Editing a minibinder against tick thioredoxin domain-containing protein 17

The target is thioredoxin domain-containing protein 17 from ticks (Ixodoidea). The site lies near its C-terminus, where a strand and a helical stretch form a hydrophobic patch beside an acidic tail.

Target sequence: MVKQIHVKGFDEFQNVTKSLKSTDVAVCLFTGAEDSAGKNWCPDCVAAKPFIQEALKSAPANATFITCEVGDRAYWKNMGNPFRTTPSLNIQSVPTLLRWGSPKKLDGAQCENPSLIAMLFEEE

Starting binder, a helical chain of 64 residues: QDLEAIFAGYDLDGLQAAAEAMRREARETGDSRLAYDLKMTAFGVVQLKDRRQRRQERQQRQQQ

In silico complex, binder last:
Amino acid sequence: MVKQIHVKGFDEFQNVTKSLKSTDVAVCLFTGAEDSAGKNWCPDCVAAKPFIQEALKSAPANATFITCEVGDRAYWKNMGNPFRTTPSLNIQSVPTLLRWGSPKKLDGAQCENPSLIAMLFEEE
Amino acid sequence: QDLEAIFAGYDLDGLQAAAEAMRREARETGDSRLAYDLKMTAFGVVQLKDRRQRRQERQQRQQQ
């Protein structure tokens, strides 16, 4: 089973990714925040979740999967938030899956495509 | 640019298979840069296949 890390907000995301090396296989999911009952404000994120969870069952055991909650809906809609404005991230929609250290990104309904998700984990 | 329009009608399954085969050869000969570029190409082709499929499904629903 792939190593899974869950972070909330930009600072926690930076702390986890600071230690990643270019040779690490790391895939990041950017998703809406969940409330105490586990409810995500992002319907597209909710729709993608079962497809992503299924794909993780086949992910390499030496890979890392990082789930990052970008914040509540108001935070995300602020176009100045750092997930949107940081050049190496440039996240413009949720859900987004990206391969850390690579230009490979999936957004929206592509996060429901098992072949595309699996390709994010492939050797470079 | 709209890559979906540029590649309309192309055999995307064939393009993906070709890119993957060329990548395997590049890896065997140690050409790491070419292998990386071909992996990115195959990824892009699969993204185009996904977008083409979703567009066709929308058009079928609108015609019904």

All structures and all changes in binding described here are computed, and none has been checked by experiment. Residues numbered above 100 belong to the target, and the others named belong to the binder. Each variant is made from the template, the best design so far, and edits lie in the binder's third helix unless placed elsewhere.

1. What happens with methionine in place of Arg23 and alanine in place of Arg27, both in the second helix, plus glycine in place of Phe43? Arg23 grazes the tail, Arg27 forms a salt bridge with Glu123, and Phe43 rests on Lys104, Leu106, Leu116, Met119 and Leu120. Predicted binding is greatly reduced, and no reliable pose emerges. Stripping the ring from the hydrophobic patch is a plausible cause, though the arginine edits may contribute.

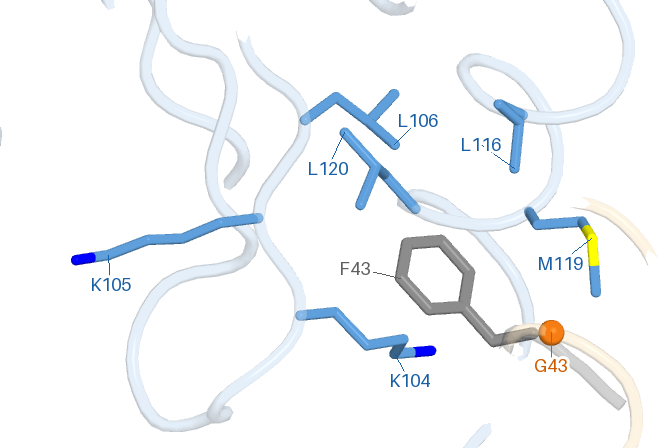
Glycine (new, orange) in place of Phe43 (old, gray), overlaid on the template's pose, with target Lys104, Leu106, Leu116, Met119 and Leu120 in blue. The close-ups each come from a single predicted structure, whose polar contacts are dashed; the text counts only contacts that most of the models share.

2. What about phenylalanine in place of Tyr36, aspartate in place of Phe43 and glutamate in place of Arg54? Tyr36 touches Glu124, Phe43 covers the patch, and Arg54 hydrogen-bonds to the Ala109 backbone. Predicted affinity is far lower, with the binder's placement uncertain. Burying a charge among leucines is probably part of the cost.

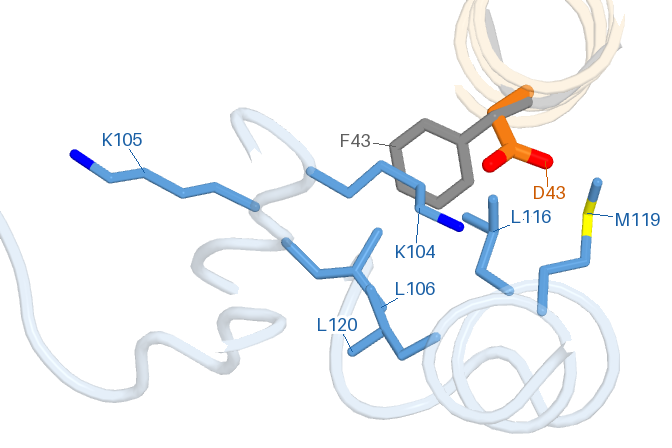
Aspartate in place of Phe43, overlaid on the template's pose, near target Leu106, Leu116 and Leu120.

3. How does glutamate fare in place of Met40, which lies against Pro103 and Lys104? The edit is predicted to be harmful, and the pose is unresolved. Despite the nearby lysine, this spot seems to prefer a nonpolar chain to an acid.

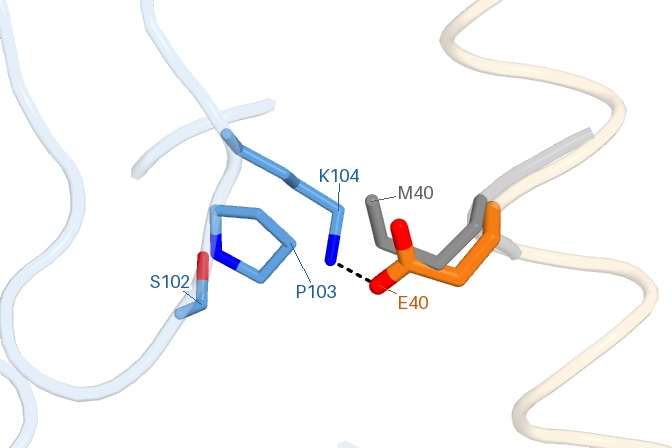
Glutamate in place of Met40, beside target Ser102, Pro103 and Lys104.

4. What follows from arginine in place of Ser32, glutamine in place of Lys39 and leucine in place of Val46? Ser32 has no lasting contact, Lys39 pairs with Glu122, and Val46 touches Leu116 and Met119. Predicted binding is greatly improved, and this variant becomes the template. Gln39 hydrogen-bonds to Lys104 and the Glu123 backbone and touches Glu124, Leu46 also reaches Ser115, and Arg23 now pairs with Glu122. Arg32 stays free. The new contacts may explain the gain, but no single edit can claim it.

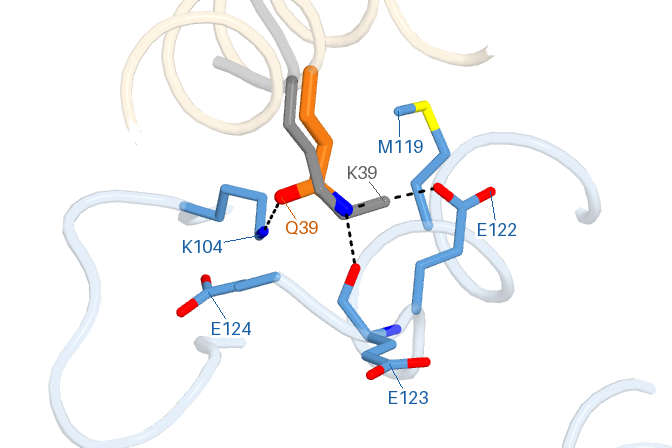
Glutamine in place of Lys39, with target Lys104, Glu122, Glu123 and Glu124.

5. Does aspartate in place of Glu4, a first-helix residue away from the interface, make a difference? Predicted binding is essentially unchanged, and the template stays. Asp4 also makes no contact and keeps the charge, which is probably why.

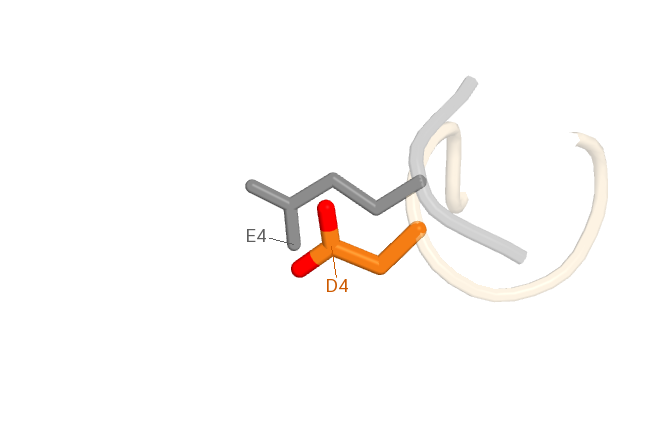
Aspartate in place of Glu4, with no target residue nearby.

6. What does tyrosine do in place of Gln39, which links Lys104 to the tail? Predicted affinity is lower. Tyr39 hydrogen-bonds to Lys104 and the Met119 backbone, but the bond to Glu123 goes and Met40 leaves Pro103. The ring may crowd its neighbors.

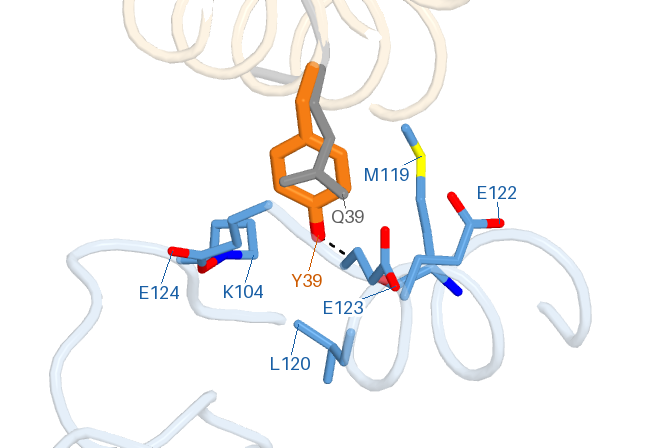
Tyrosine in place of Gln39, among target Lys104, Met119, Glu123 and Glu124.

7. And leucine in place of Asp50, which hydrogen-bonds to Asn113 and leans on Leu116? Predicted binding is sharply reduced, leaving no trustworthy pose. Leucine cannot supply that hydrogen bond, a likely reason.

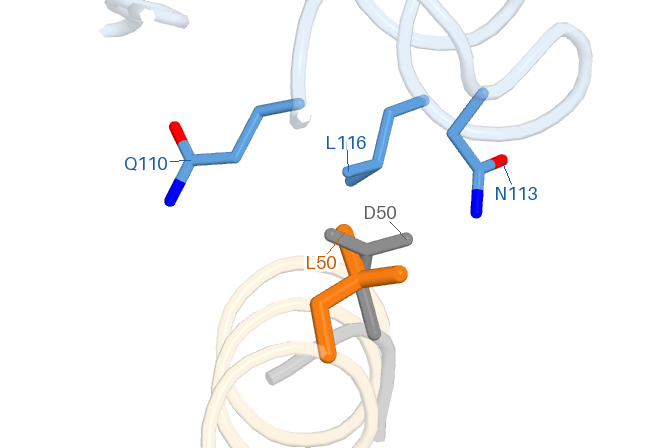
Leucine in place of Asp50, near target Gln110, Asn113 and Leu116.

8. What comes of serine in place of Arg27, tryptophan in place of Phe43 and glutamine in place of Asp50? The old residues meet Glu123, the patch and Asn113, respectively. The combination is predicted to be very harmful, and its contacts cannot be assigned. Tryptophan may be too bulky, or glutamine a poor partner for Asn113.

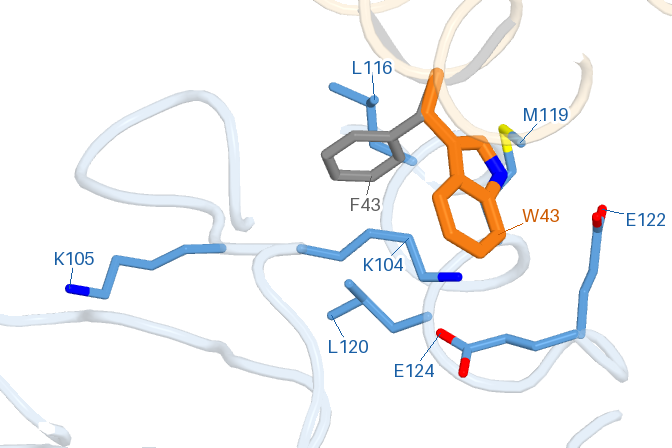
Tryptophan in place of Phe43, overlaid on the template's pose, near target Lys104, Met119 and Leu120.

9. How about phenylalanine in place of Tyr36, with histidine in place of both Leu46 and Arg54? Tyr36 touches Glu124, Leu46 lies along Ser115, Leu116 and Met119, and Arg54 holds Ala109. Predicted affinity is much lower, with no dependable pose. Histidine may match neither leucine's packing nor arginine's reach.

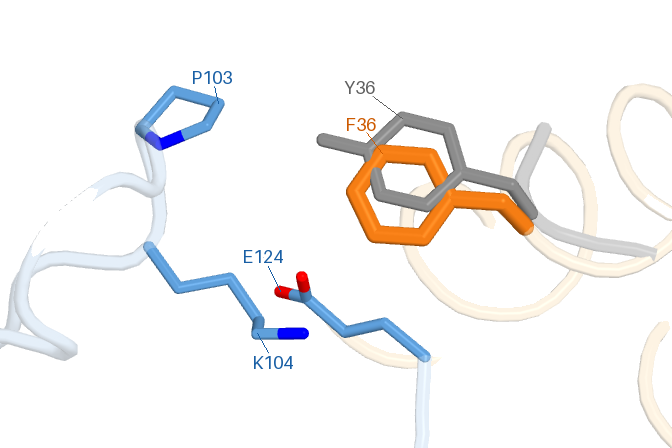
Phenylalanine in place of Tyr36, overlaid on the template's pose, near target Pro103, Lys104 and Glu124.

10. What does tyrosine bring in place of Asp50, the partner of Asn113? Predicted binding is greatly reduced. Tyr50 spreads over Ala109, Gln110, Asn113 and Leu116 and bonds to the Ala109 backbone, while Arg54 loses its hold there. As with leucine, the hydrogen bond to Asn113 is missing, and extra packing apparently cannot compensate.

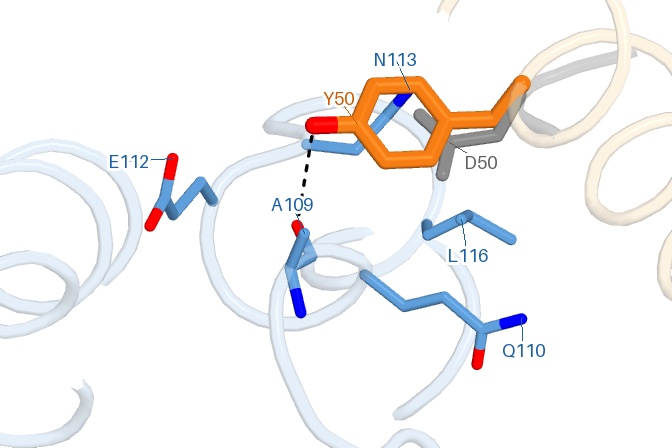
Tyrosine in place of Asp50, with target Ala109, Gln110, Asn113 and Leu116.

11. What if we have threonine in place of Arg27, lysine in place of Gln39 and aspartate in place of Gln47? Arg27 and Gln39 engage the tail, while Gln47 hydrogen-bonds to Gln110 and the Lys105 backbone. Predicted affinity is far lower, and the binder finds no clear seat. Aspartate may be too short for those bonds, although the other edits could also matter.

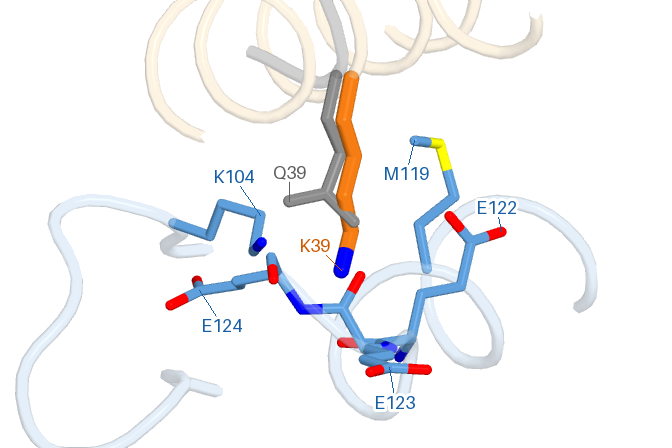
Lysine in place of Gln39, overlaid on the template's pose, near target Lys104, Glu122 and Glu123.

12. Where do alanine in place of Tyr36, valine in place of Leu46 and tryptophan in place of Arg51 lead? Tyr36 touches Glu124, Leu46 lies on the target's helix, and Arg51 brushes Gln110. The set is predicted to be harmless, with no clear gain, so the template stays. Val46 keeps Leu116 and Met119, Ala36 and Trp51 make no lasting contact, and the bonds from Arg23 to Glu122 and Arg54 to Ala109 lapse. The replaced side chains seem dispensable, unless opposing effects cancel.

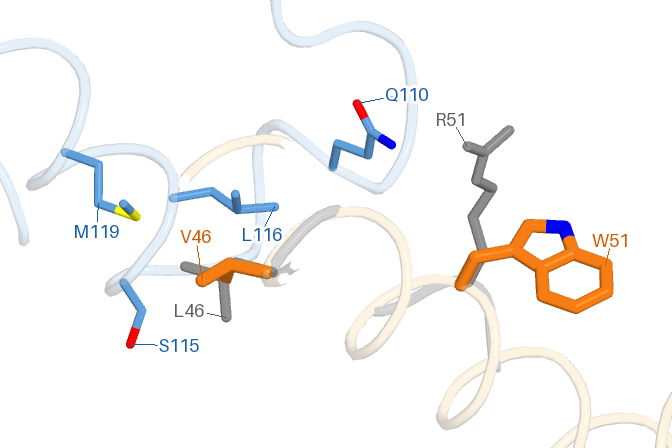
Valine in place of Leu46 and tryptophan in place of Arg51, with target Gln110, Leu116 and Met119.

13. What of arginine in place of Glu25, a second-helix residue with no stable target contact? Predicted affinity is much higher, making this the new template. Arg25 has no stable contact either. Arg23 gains Met119, Met40 gains Glu124 and Phe43 gains Lys105, while Arg23 and Arg27 lose their bonds to Glu123, and Gln39 its bond to Lys104. These shifts do not clearly explain the gain; a more positive binder may attract the acidic tail from a distance.

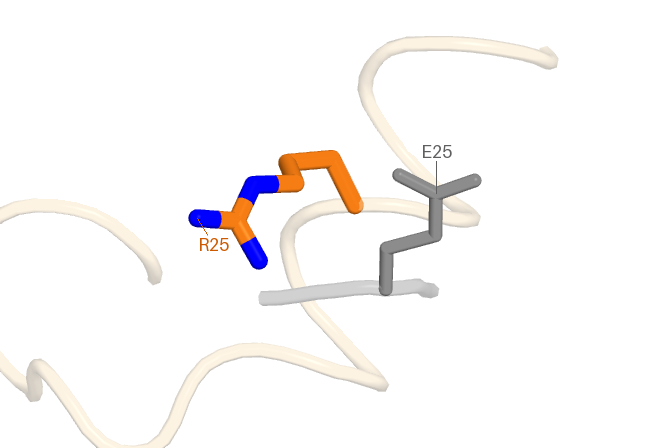
Arginine in place of Glu25, the old binder overlaid on the new pose, with no target residue nearby.

14. How does tryptophan do in place of Arg23, which touches Met119 and pairs with Glu122? Predicted binding is strongly reduced. Trp23 lies on Ser115, Ala118, Met119 and Glu122, and the binder shifts: Glu20 bonds to Asn113 and Arg24 to Ser115, but Met40 loses its contacts. Losing that packing and the salt bridge probably outweighs the additions.

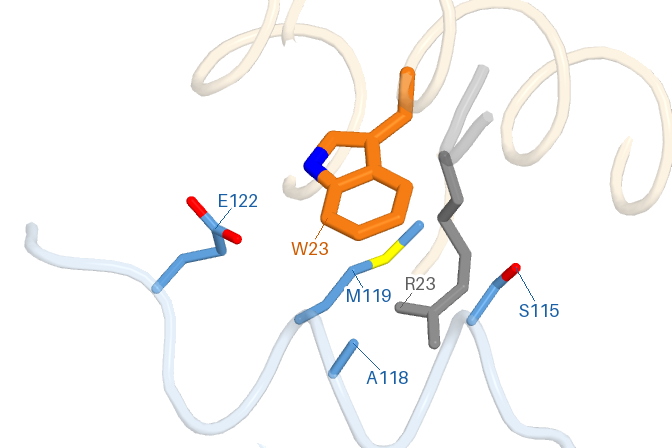
Tryptophan in place of Arg23, the old binder overlaid on the new pose, with target Ser115, Ala118, Met119 and Glu122.

15. What results from methionine in place of Arg23, tyrosine in place of Phe43 and valine in place of Leu46? Each old residue touches Met119, and Arg23 also holds Glu122. Predicted affinity is far lower, without a credible pose. Since valine is tolerated in variant 12, a buried hydroxyl or the missing salt bridge is the likelier cause.

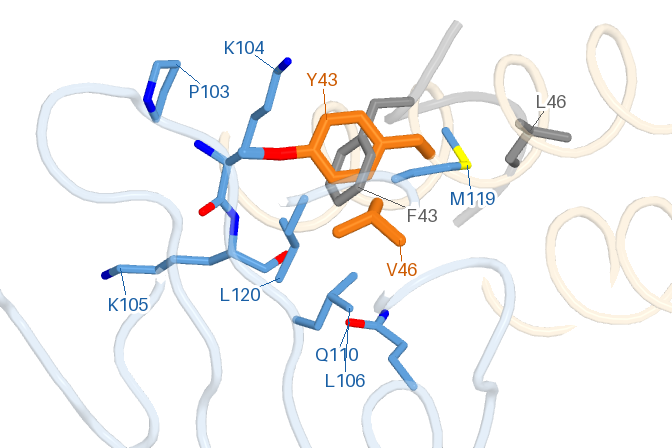
Tyrosine in place of Phe43 and valine in place of Leu46, near target Leu106, Met119 and Leu120.

16. And isoleucine in place of both Tyr36 and Phe43, with leucine in place of Met40? Tyr36 now only skims Pro103 and Glu124, Met40 packs against those and Lys104, and Phe43 fills the patch. Together the edits are predicted to be very harmful, and the pose is uncertain. Hydrophobicity alone seems insufficient without the matching shape.

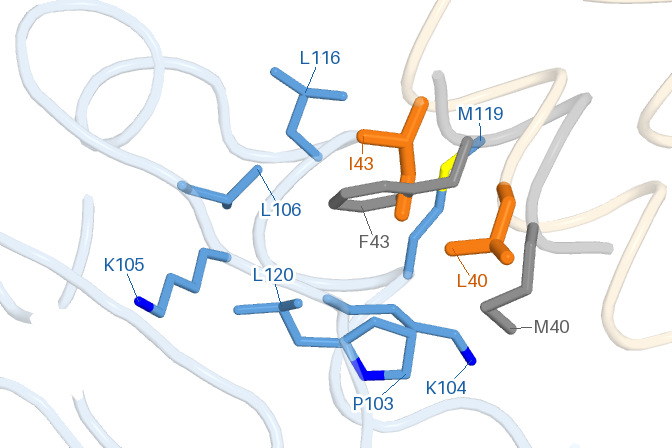
Isoleucine in place of Phe43 and leucine in place of Met40, near target Pro103, Lys104, Leu106 and Met119.

17. What happens with valine in place of Arg23, arginine in place of Tyr36 and phenylalanine in place of Gln39? Arg23 pairs with Glu122, while Gln39 and, faintly, Tyr36 touch Glu124. Predicted binding is greatly reduced. Val23 loses contact, Arg36 rests on Glu124, Phe39 meets Lys104, Met119 and the tail, and Met40 leaves Glu124. The lost salt bridge and another ring at position 39 are both plausible causes.

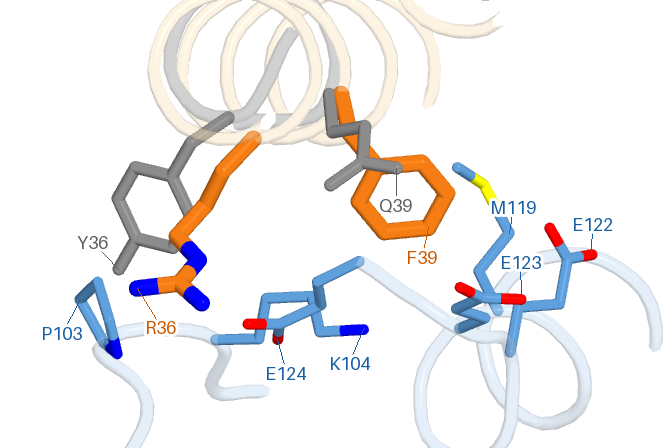
Phenylalanine in place of Gln39 and arginine in place of Tyr36, with target Lys104, Met119, Glu122 and Glu124.

18. How does glutamate fare in place of Tyr36, at the fringe of Pro103 and Glu124? Predicted affinity is lower. Glu36 makes no lasting contact, and Met40 loses Glu124. Because alanine is tolerated here in variant 12, repulsion from the tail seems likelier than a need for the ring.

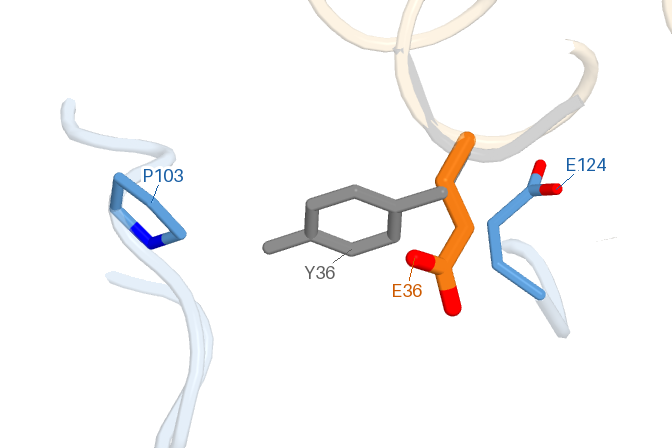
Glutamate in place of Tyr36, near target Pro103 and Glu124.

The best design is variant 13, with predicted binding greatly improved over the start. It carries arginine in place of both Glu25 and Ser32, glutamine in place of Lys39 and leucine in place of Val46.

Final sequence: QDLEAIFAGYDLDGLQAAAEAMRRRARETGDRRLAYDLQMTAFGVLQLKDRRQRRQERQQRQQQ

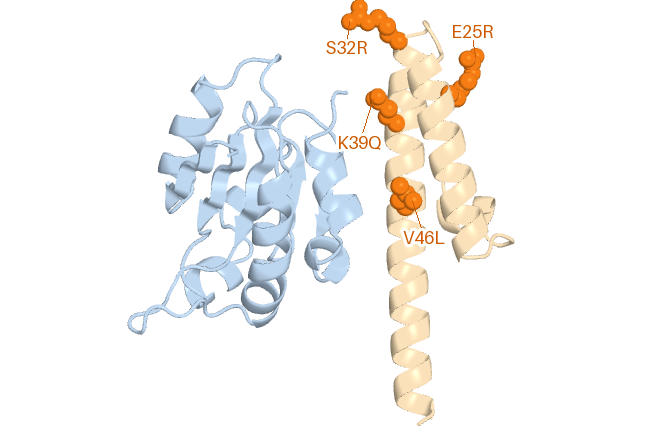
The final complex, with the target pale blue, the binder pale orange and side chains that differ from the start as orange spheres.

What, then, does this target want? The predictions favor a helix that sets Phe43 on the patch around Leu106, Met119 and Leu120, flanked by flexible, nonpolar Met40 and an aliphatic residue at position 46. They favor polar partners around that core: Gln47 for Gln110 and the Lys105 backbone, Asp50 for Asn113, and Arg54 for the Ala109 backbone. Toward the acidic tail, they favor Arg23, Gln39 and a more positive binder.

They disfavor acids at positions 36 and 40, rings at 23 and 39, and leucine or tyrosine at 50. Every variant replacing Phe43 also has far lower predicted affinity, though each carries other edits too.